# Substitutions in an antibody Fv designed against moss plastocyanin

A loop histidine, the exposed copper ligand of this electron carrier, lay at the heart of the site on chloroplastic plastocyanin from Physcomitrium patens. All structures and outcomes here were computed, and none was measured.

Target sequence: AATVKMGGDDGALGFYPKDISVAAGESVTFVNNKGFPHNVVFDEDAVPAGVKTEDINHEDYLNGPNESFSITFKTPGTYEFYCEPHQGAGMKGVVTVS

Starting Fv: VH: QVQLQESGPGLVKPSETLSLTCTVSGFSEEFYDDHWVRQAPGKGLEWLGVIYSNGNTHYNTPFTSRLTISVDTSKNQFSLKLSSVTAADTAVYYCARGGRLYFAHWGQGTLVTVSS VL: EIVLTQSPDFQSVTPKEKVTITCRASQSVRKKLHWYQQKPDQSPKLLIKHVSELLSGIPSRFSGSGSGTDFTLTINSLEAEDAATYYCQQSKKSPLTFGQGTKLEIK

Predicted complex (target, then binder):
Amino acid sequence: AATVKMGGDDGALGFYPKDISVAAGESVTFVNNKGFPHNVVFDEDAVPAGVKTEDINHEDYLNGPNESFSITFKTPGTYEFYCEPHQGAGMKGVVTVS
Amino acid sequence: QVQLQESGPGLVKPSETLSLTCTVSGFSEEFYDDHWVRQAPGKGLEWLGVIYSNGNTHYNTPFTSRLTISVDTSKNQFSLKLSSVTAADTAVYYCARGGRLYFAHWGQGTLVTVSS
Amino acid sequence: EIVLTQSPDFQSVTPKEKVTITCRASQSVRKKLHWYQQKPDQSPKLLIKHVSELLSGIPSRFSGSGSGTDFTLTINSLEAEDAATYYCQQSKKSPLTFGQGTKLEIK
């Protein structure tokens, strides 16, 4: 299991950490911090074969501090994700599932 | 309610820099993102770029070499500078505020004509 | 870049008729599709966000539908004040893009 902070303590628009490793069947918990609203959306072209991003996306925005959600990863491989409202600021990350 | 107002010169000579300011009033949110959108006469809408409240910017690809968006938080203003303008840059320029990448708040627009 | 193609480019319409405008995306934008109305010499006005969510103050004759790549704006009994140009806009991926516009005029 892993925990990722959305937005830095100084308001930076990023995931902390942005590179995450978990075992298949483990979860990542995303915790809202600063710079919200935030969400987590996966790049349809950058997920393992057979993975439907609609099954793992969290499109609903988190609008307040300490709000959180978790995503469980079953298929090994790499998963690229980003925050939709802040993709222009480079707010993105990678989950590696092994 | 958030209100936006564009200001700046309406006439700019070719090869010079187009400079506009958007003044934002009624805003109290800590985190926001501000956009510039333009519309050539008789044409559609073109997104130019965004500046986030932390100062990060992102520009539409054709404009990356010529466009600068900046913010002055002490004045509740953000600005556009477009260098090396040509007649193709003649347009109505709008400022707009997002937050979820749709634009519920727009300025009234200001026409900038590029002419000798 | 996601290209949005609207149809028709122009339509001459009669009051009280049902009007539909389509927007097709070059790749899926899921539900990140929004509609604007722009009257002559005015700034755009957001009508609908996220495909079908009407903004406060927008008449109920406006509605939106679709998902993925195919979207429709419907005006269910056109009024004279609805003569305007309509734009779709996607927010799935940067850069943000608009359709080319659909102009409605009253016969």

Numbering is sequential along each chain. Binder residues carry VH or VL, and residues without a prefix are the target's.

That histidine, H86, had a largely nonpolar neighbourhood including L13, F36, P37, P85 and A89, which VH covered. VL faced Q87 and the acidic E44, E59 and E84. Each variant was built on and compared with the template, meaning the best design so far.

1. VH Y52S + VL R30H was expected to hurt badly. VH Y52 had rested against L13, H86 and A89, while VL R30 had formed salt bridges with E44 and E59. The variant could not be placed reliably, and losing either the ring or the charge may have been responsible.

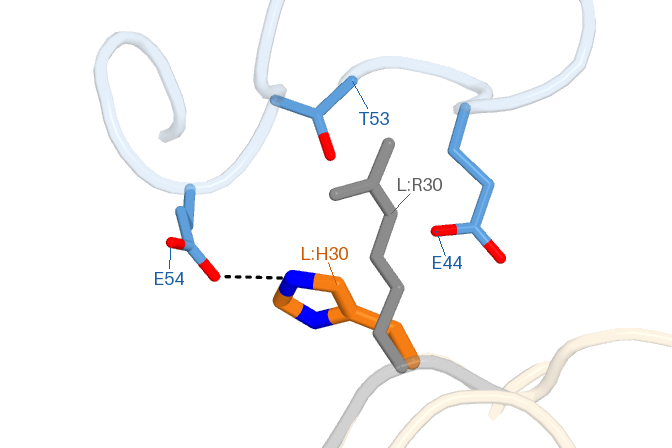
VL R30H with target E44, T53 and E54, the old binder overlaid on the new pose (old side chain gray, new orange, target blue). Each close-up shows one of several predicted models, with close polar atoms joined by dashes; the text goes by what most predictions agree on, which may be fewer bonds.

2. VH F31S + VL K92R was also expected to hurt greatly. VH F31 had covered K34, G35 and F36, and VL K92 had hydrogen-bonded to Y82 and Q87. No dependable complex emerged, perhaps because serine was too small to cover that loop.

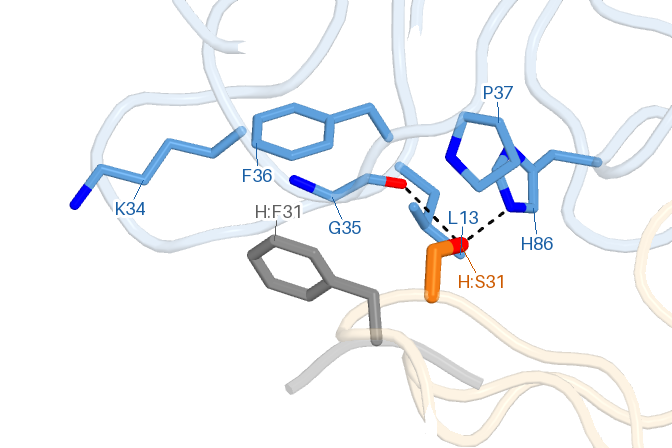
VH F31S with target K34, G35 and F36.

3. With VH R100F + VL S94Q, a large loss was expected. VH R100 had lain along P37 and Y61 and hydrogen-bonded to N63, a bond that a phenyl ring cannot supply. VL S94 had fitted against Q87. The variant's position was too uncertain to assign new contacts.

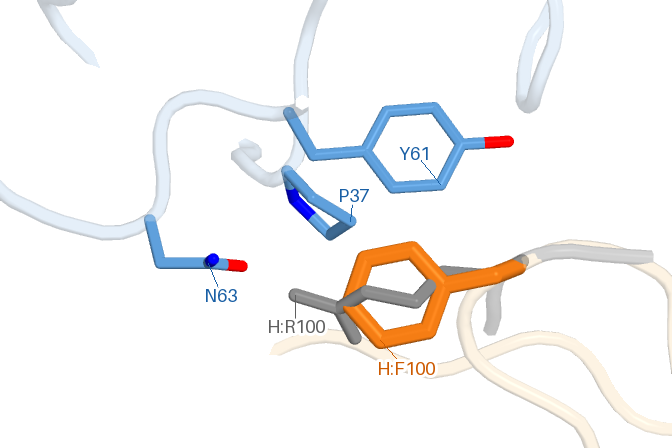
VH R100F with target P37, Y61 and N63.

4. VH G99E + VL K32R was expected to hurt. VL R32 kept the lysine's salt bridge to E84 and added hydrogen bonds to Y61 and the E59 backbone. VH E99 found no stable partner where glycine had grazed P37 and P85, and VH F31 shifted from K34 and F36 toward G11 and L13. The glutamate may have disturbed the fit.

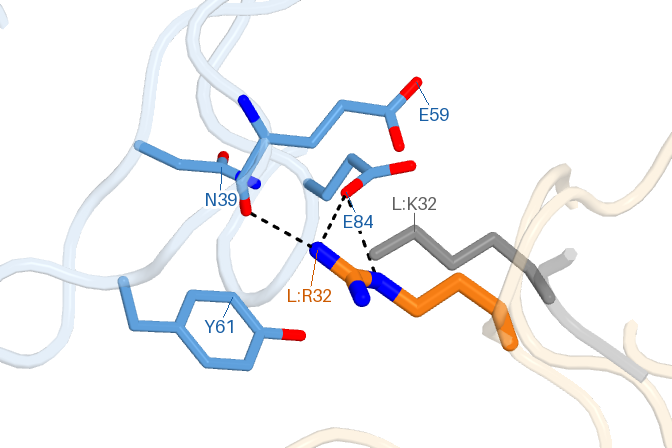
VL K32R with target E59, Y61 and E84.

5. VL K31R + VL K92R was expected to make little difference. VL position 31 stayed out of the interface, while VL R92 exchanged the Y82 hydrogen bond for a salt bridge to E44. This tolerance suggested that VH F31S had been the main problem in variant 2.

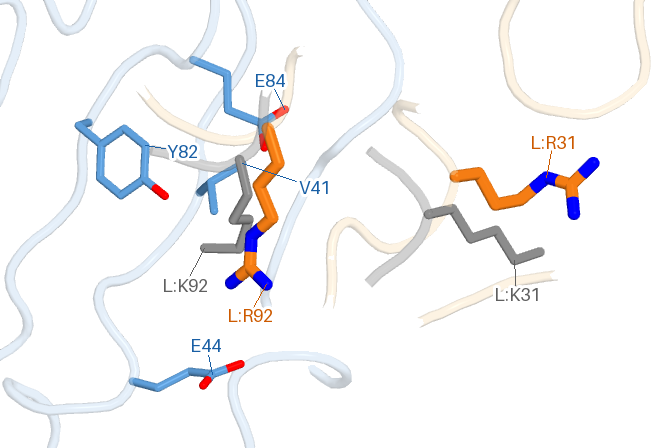
VL K92R and VL K31R with target E44, Y82 and E84.

6. VH Y52H + VL S94N was expected to hurt severely. No trustworthy arrangement replaced the old contacts of VH Y52 around H86 and of VL S94 with Q87. Histidine, smaller and more polar than tyrosine, may have suited the nonpolar surface poorly, although both positions had featured in earlier large losses.

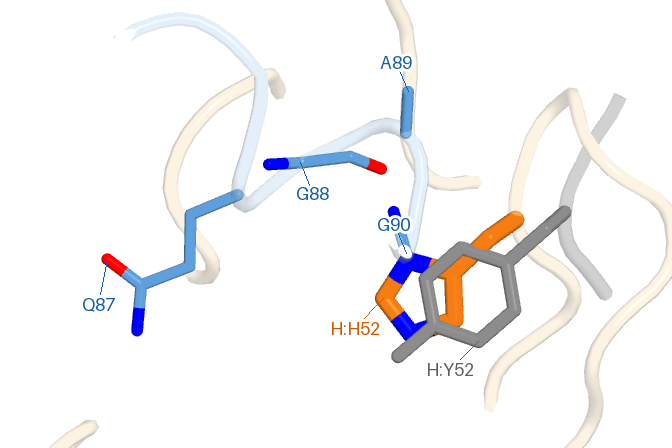
VH Y52H with target Q87, G88 and A89, the old binder overlaid on the new pose.

7. VH S53F + VL K32R was expected to help and became the template. Where serine had made no lasting contact, VH F53 covered G11, L13 and G35; glycines leave backbone exposed for a ring to lie on. VL R32 held E84 and reached Y61 and the E59 backbone. VL K92 also paired with E84, while VH Y52 lost its hydrogen bond to the P85 backbone. Either substitution could have supplied the gain.

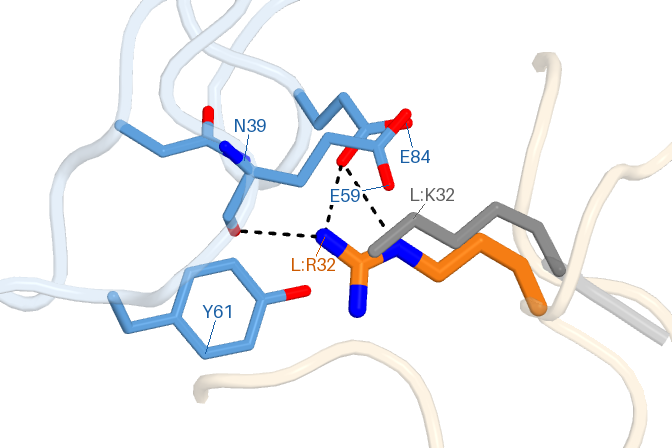
VL K32R with target N39, E59, Y61 and E84.

8. VH F53S + VH R100Y was expected to hurt. VH Y100 reproduced the arginine's contacts with P37, Y61 and N63, without its charge. The reversion to serine removed the ring from G11, L13 and G35, and VH F31 lost K34 and F36. Reduced packing was a plausible cause.

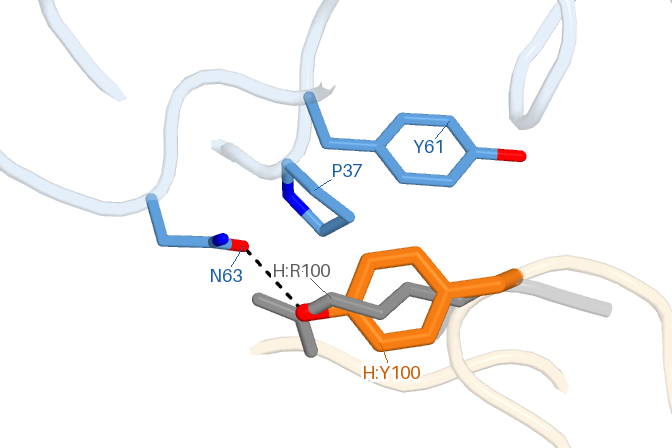
VH R100Y with target P37, Y61 and N63.

9. For VH N56S + VH R100G, no real change was expected. VH position 56 still only brushed A89. VH G100 bonded to Y61 through its backbone, and VL H50 settled against that ring, perhaps compensating for the arginine. Yet VH F53 lost its packing, so the contacts did not readily explain the even outcome.

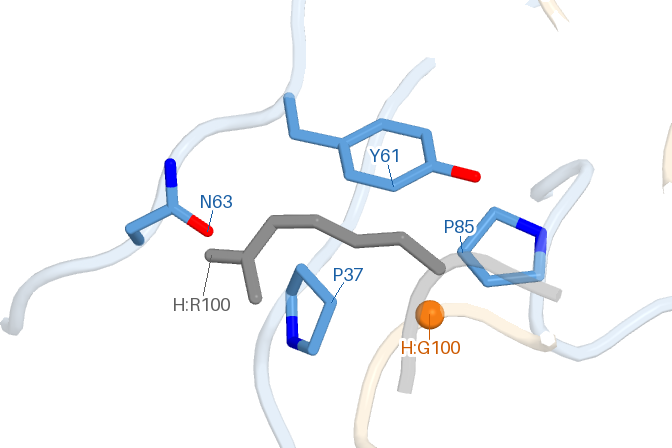
VH R100G with target P37, Y61 and N63.

10. VH F53S + VH L101N was expected to hurt. VH N101 traded the leucine's packing against P85 for hydrogen bonds to the E84 and P85 backbone, and the VH F53 contacts vanished again. Polar bonds, which must compete with water, apparently did not repay the lost nonpolar cover.

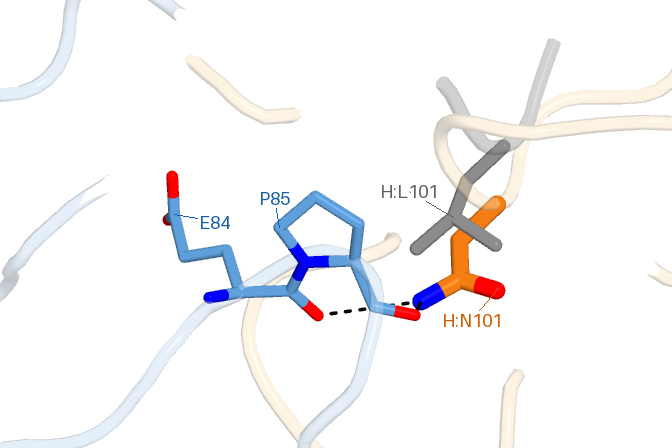
VH L101N with target E84 and P85.

11. VH F31Y + VH A104D was expected to help, and both were carried forward. VH Y31 covered K34, G35 and F36 just as phenylalanine had, VH position 104 stayed clear of the target, and VL K92 lost its bridge to E84. The contacts left the gain unexplained.

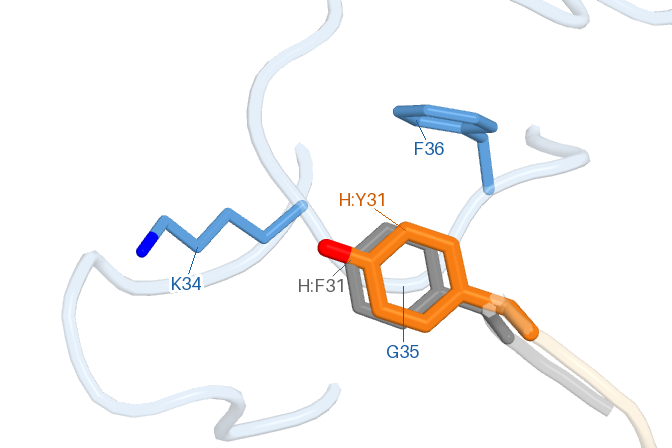
VH F31Y with target K34, G35 and F36.

12. VH D33I + VH N54D was expected to hurt badly. VH D33 had sat at the fringe of H86, and VH N54 had touched L13 and bonded to the G11 backbone. The variant had no reliable placement. Aspartate lacks asparagine's hydrogen-bond donor, and its charge may have been unwelcome beside L13.

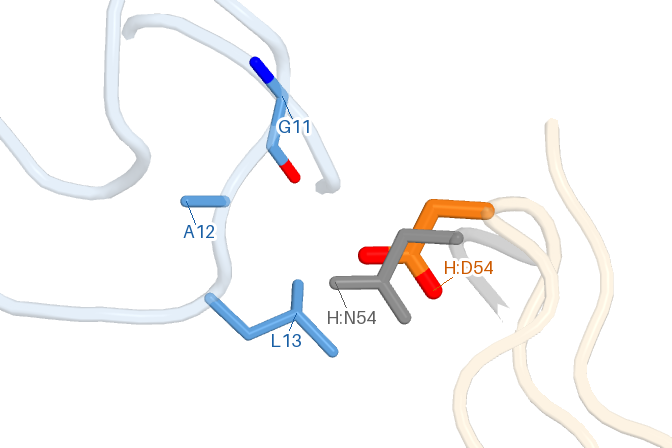
VH N54D with target G11, A12 and L13.

13. A loss was expected from VH R100W + VH L101M. Tryptophan spread over P37, Y61, P85 and H86 but gave up the N63 bond, while methionine left P85 for Y61 and E84. VH F53 and VH N54 both lost G11, so the added bulk may have unsettled the neighbouring loop.

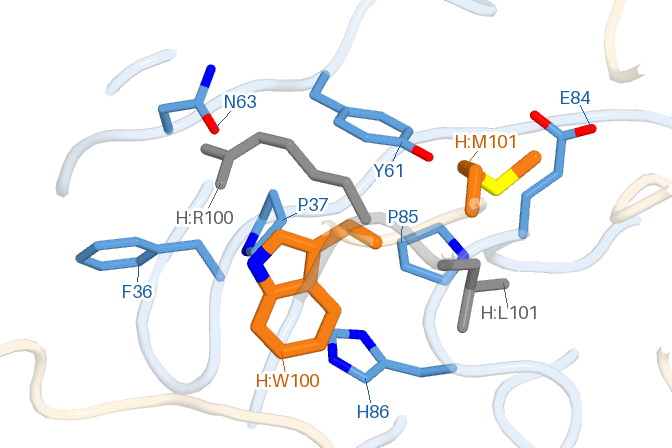
VH R100W and VH L101M with target P37, Y61, E84, P85 and H86.

14. VH Y31T + VH Y52V was expected to hurt greatly. One ring had covered K34 to F36, and the other L13, H86, G88 and A89. Short, branched side chains probably could not span these surfaces, and no convincing complex was found.

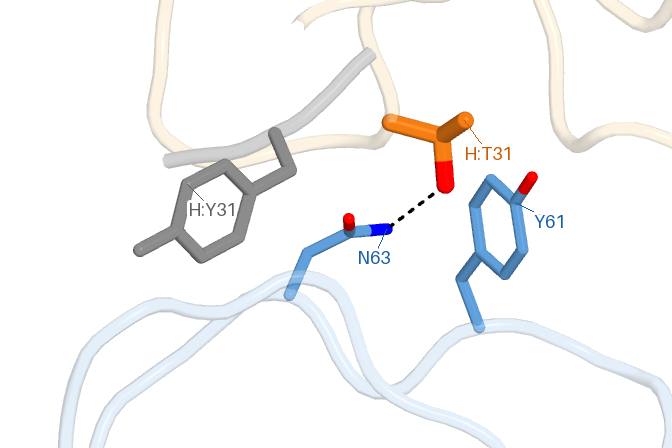
VH Y31T with target Y61 and N63, the old binder overlaid on the new pose.

15. VH E30V + VH D33Q was expected to be about neutral. VH Q33 reached far enough to hydrogen-bond to H86 and the P85 backbone. Meanwhile, VH position 30 lost a marginal touch on F36, and VH N54 lost its G11 bond. Gains and losses may have cancelled.

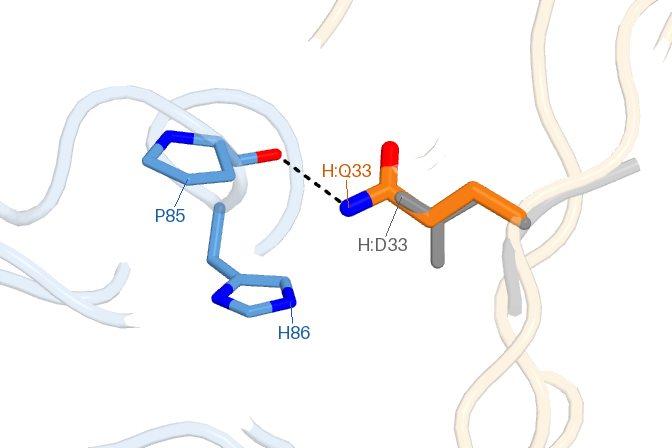
VH D33Q with target P85 and H86.

16. VL V51A + VL P95L was expected to help slightly, giving a new template. Neither position held the target before or after. However, VL R30, VL R32 and VL S94 gained packing against E59, E84 and Q87 respectively, while VH N54 lost its G11 bond. Any benefit was probably indirect, through loop shape.

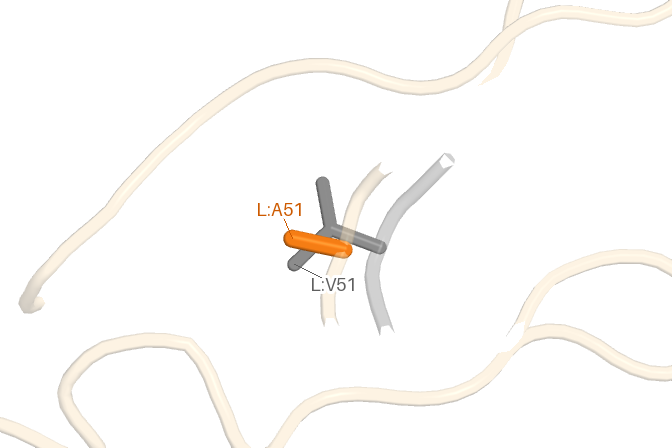
VL V51A, with no target residue near enough to draw.

17. VH Y31L + VH R100Y was expected to hurt. Leucine kept G35 and F36 but missed K34. Tyrosine again matched the arginine's contacts, and VL R32 lost its packing against E84. The missing ring at VH position 31 or the missing charge at VH position 100 could have mattered.

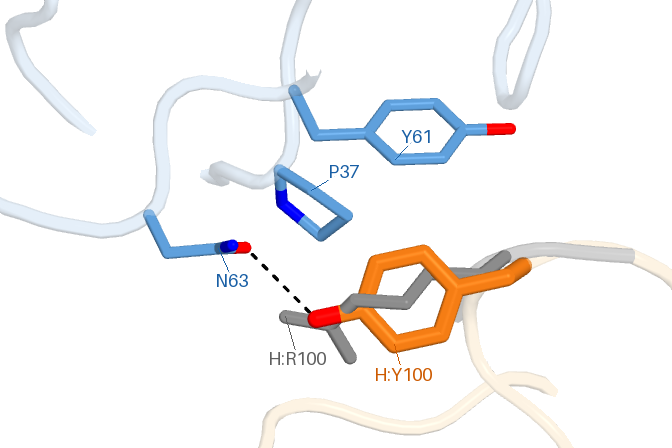
VH R100Y with target P37, Y61 and N63.

18. VH R100D + VL L55E was likewise expected to hurt. The short aspartate kept Y61 but lost P37 and N63, and VL position 55 remained outside the interface. Added negative charge may also have been unfavorable near the target's glutamates.

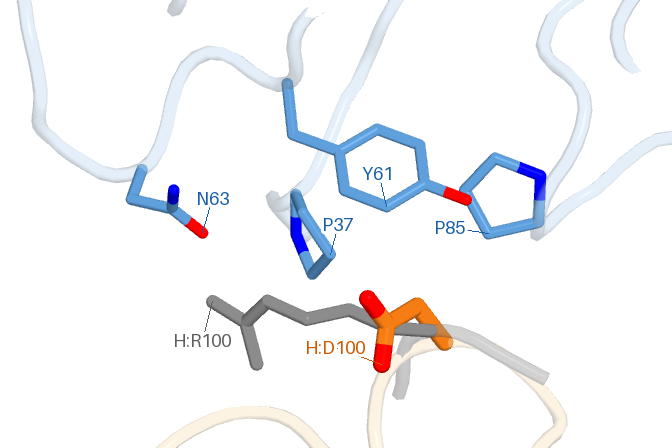
VH R100D with target P37, Y61 and N63.

19. VH R100G + VL S94A was expected to hurt only slightly. VL A94 still rested against Q87. VH G100 gave up P37 and N63, but its backbone bond to Y61 and the packing of VL H50 returned, perhaps softening the loss. VL K92 lost a salt bridge to E44.

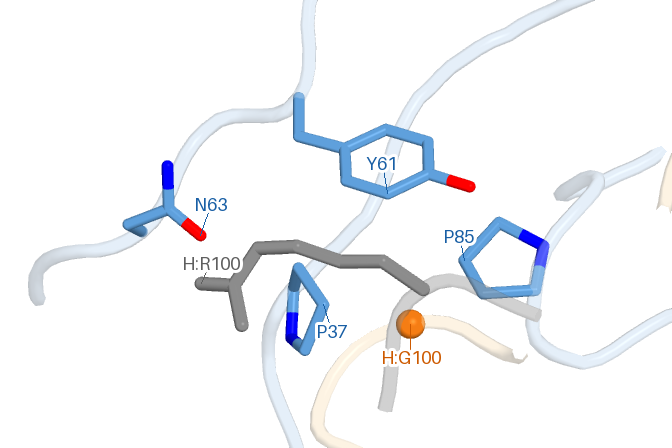
VH R100G with target P37, Y61, N63 and P85.

The best design was variant 16, which carried VH F31Y + S53F + A104D and VL K32R + V51A + P95L. It was predicted to bind far better than the starting Fv, with a confidently modelled interface.

Final Fv: VH: QVQLQESGPGLVKPSETLSLTCTVSGFSEEYYDDHWVRQAPGKGLEWLGVIYFNGNTHYNTPFTSRLTISVDTSKNQFSLKLSSVTAADTAVYYCARGGRLYFDHWGQGTLVTVSS VL: EIVLTQSPDFQSVTPKEKVTITCRASQSVRKRLHWYQQKPDQSPKLLIKHASELLSGIPSRFSGSGSGTDFTLTINSLEAEDAATYYCQQSKKSLLTFGQGTKLEIK

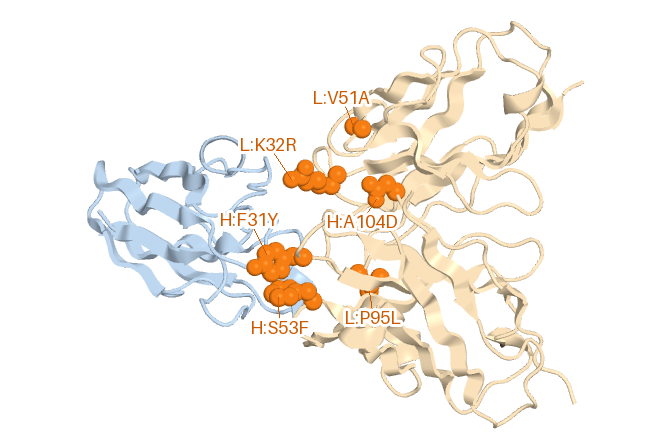
The final complex, with the target pale blue, the binder pale orange and side chains changed from the start as orange spheres.

The predictions favored aromatic cover of the nonpolar face: VH Y31 on K34 to F36, VH Y52 on L13, H86, G88 and A89, and VH F53 on G11, L13 and G35. Beside these, VH N54 offered L13 a neutral neighbour and VH L101 gave P85 a nonpolar one. At VH position 100, arginine combined packing on P37 and Y61 with a bond to N63, although variants with glycine there lost little or nothing.

On the acidic flank, they favored long, positive side chains, with VL R30 and VL R32 at E59 and E84 and VL K92 at E44, plus a small residue at VL position 94 against Q87.

Because substitutions came in pairs, these preferences remained inferences. The predictions argued against shrinking the rings, placing aromatics at VH position 100, or introducing acids at VH positions 54, 99 and 100.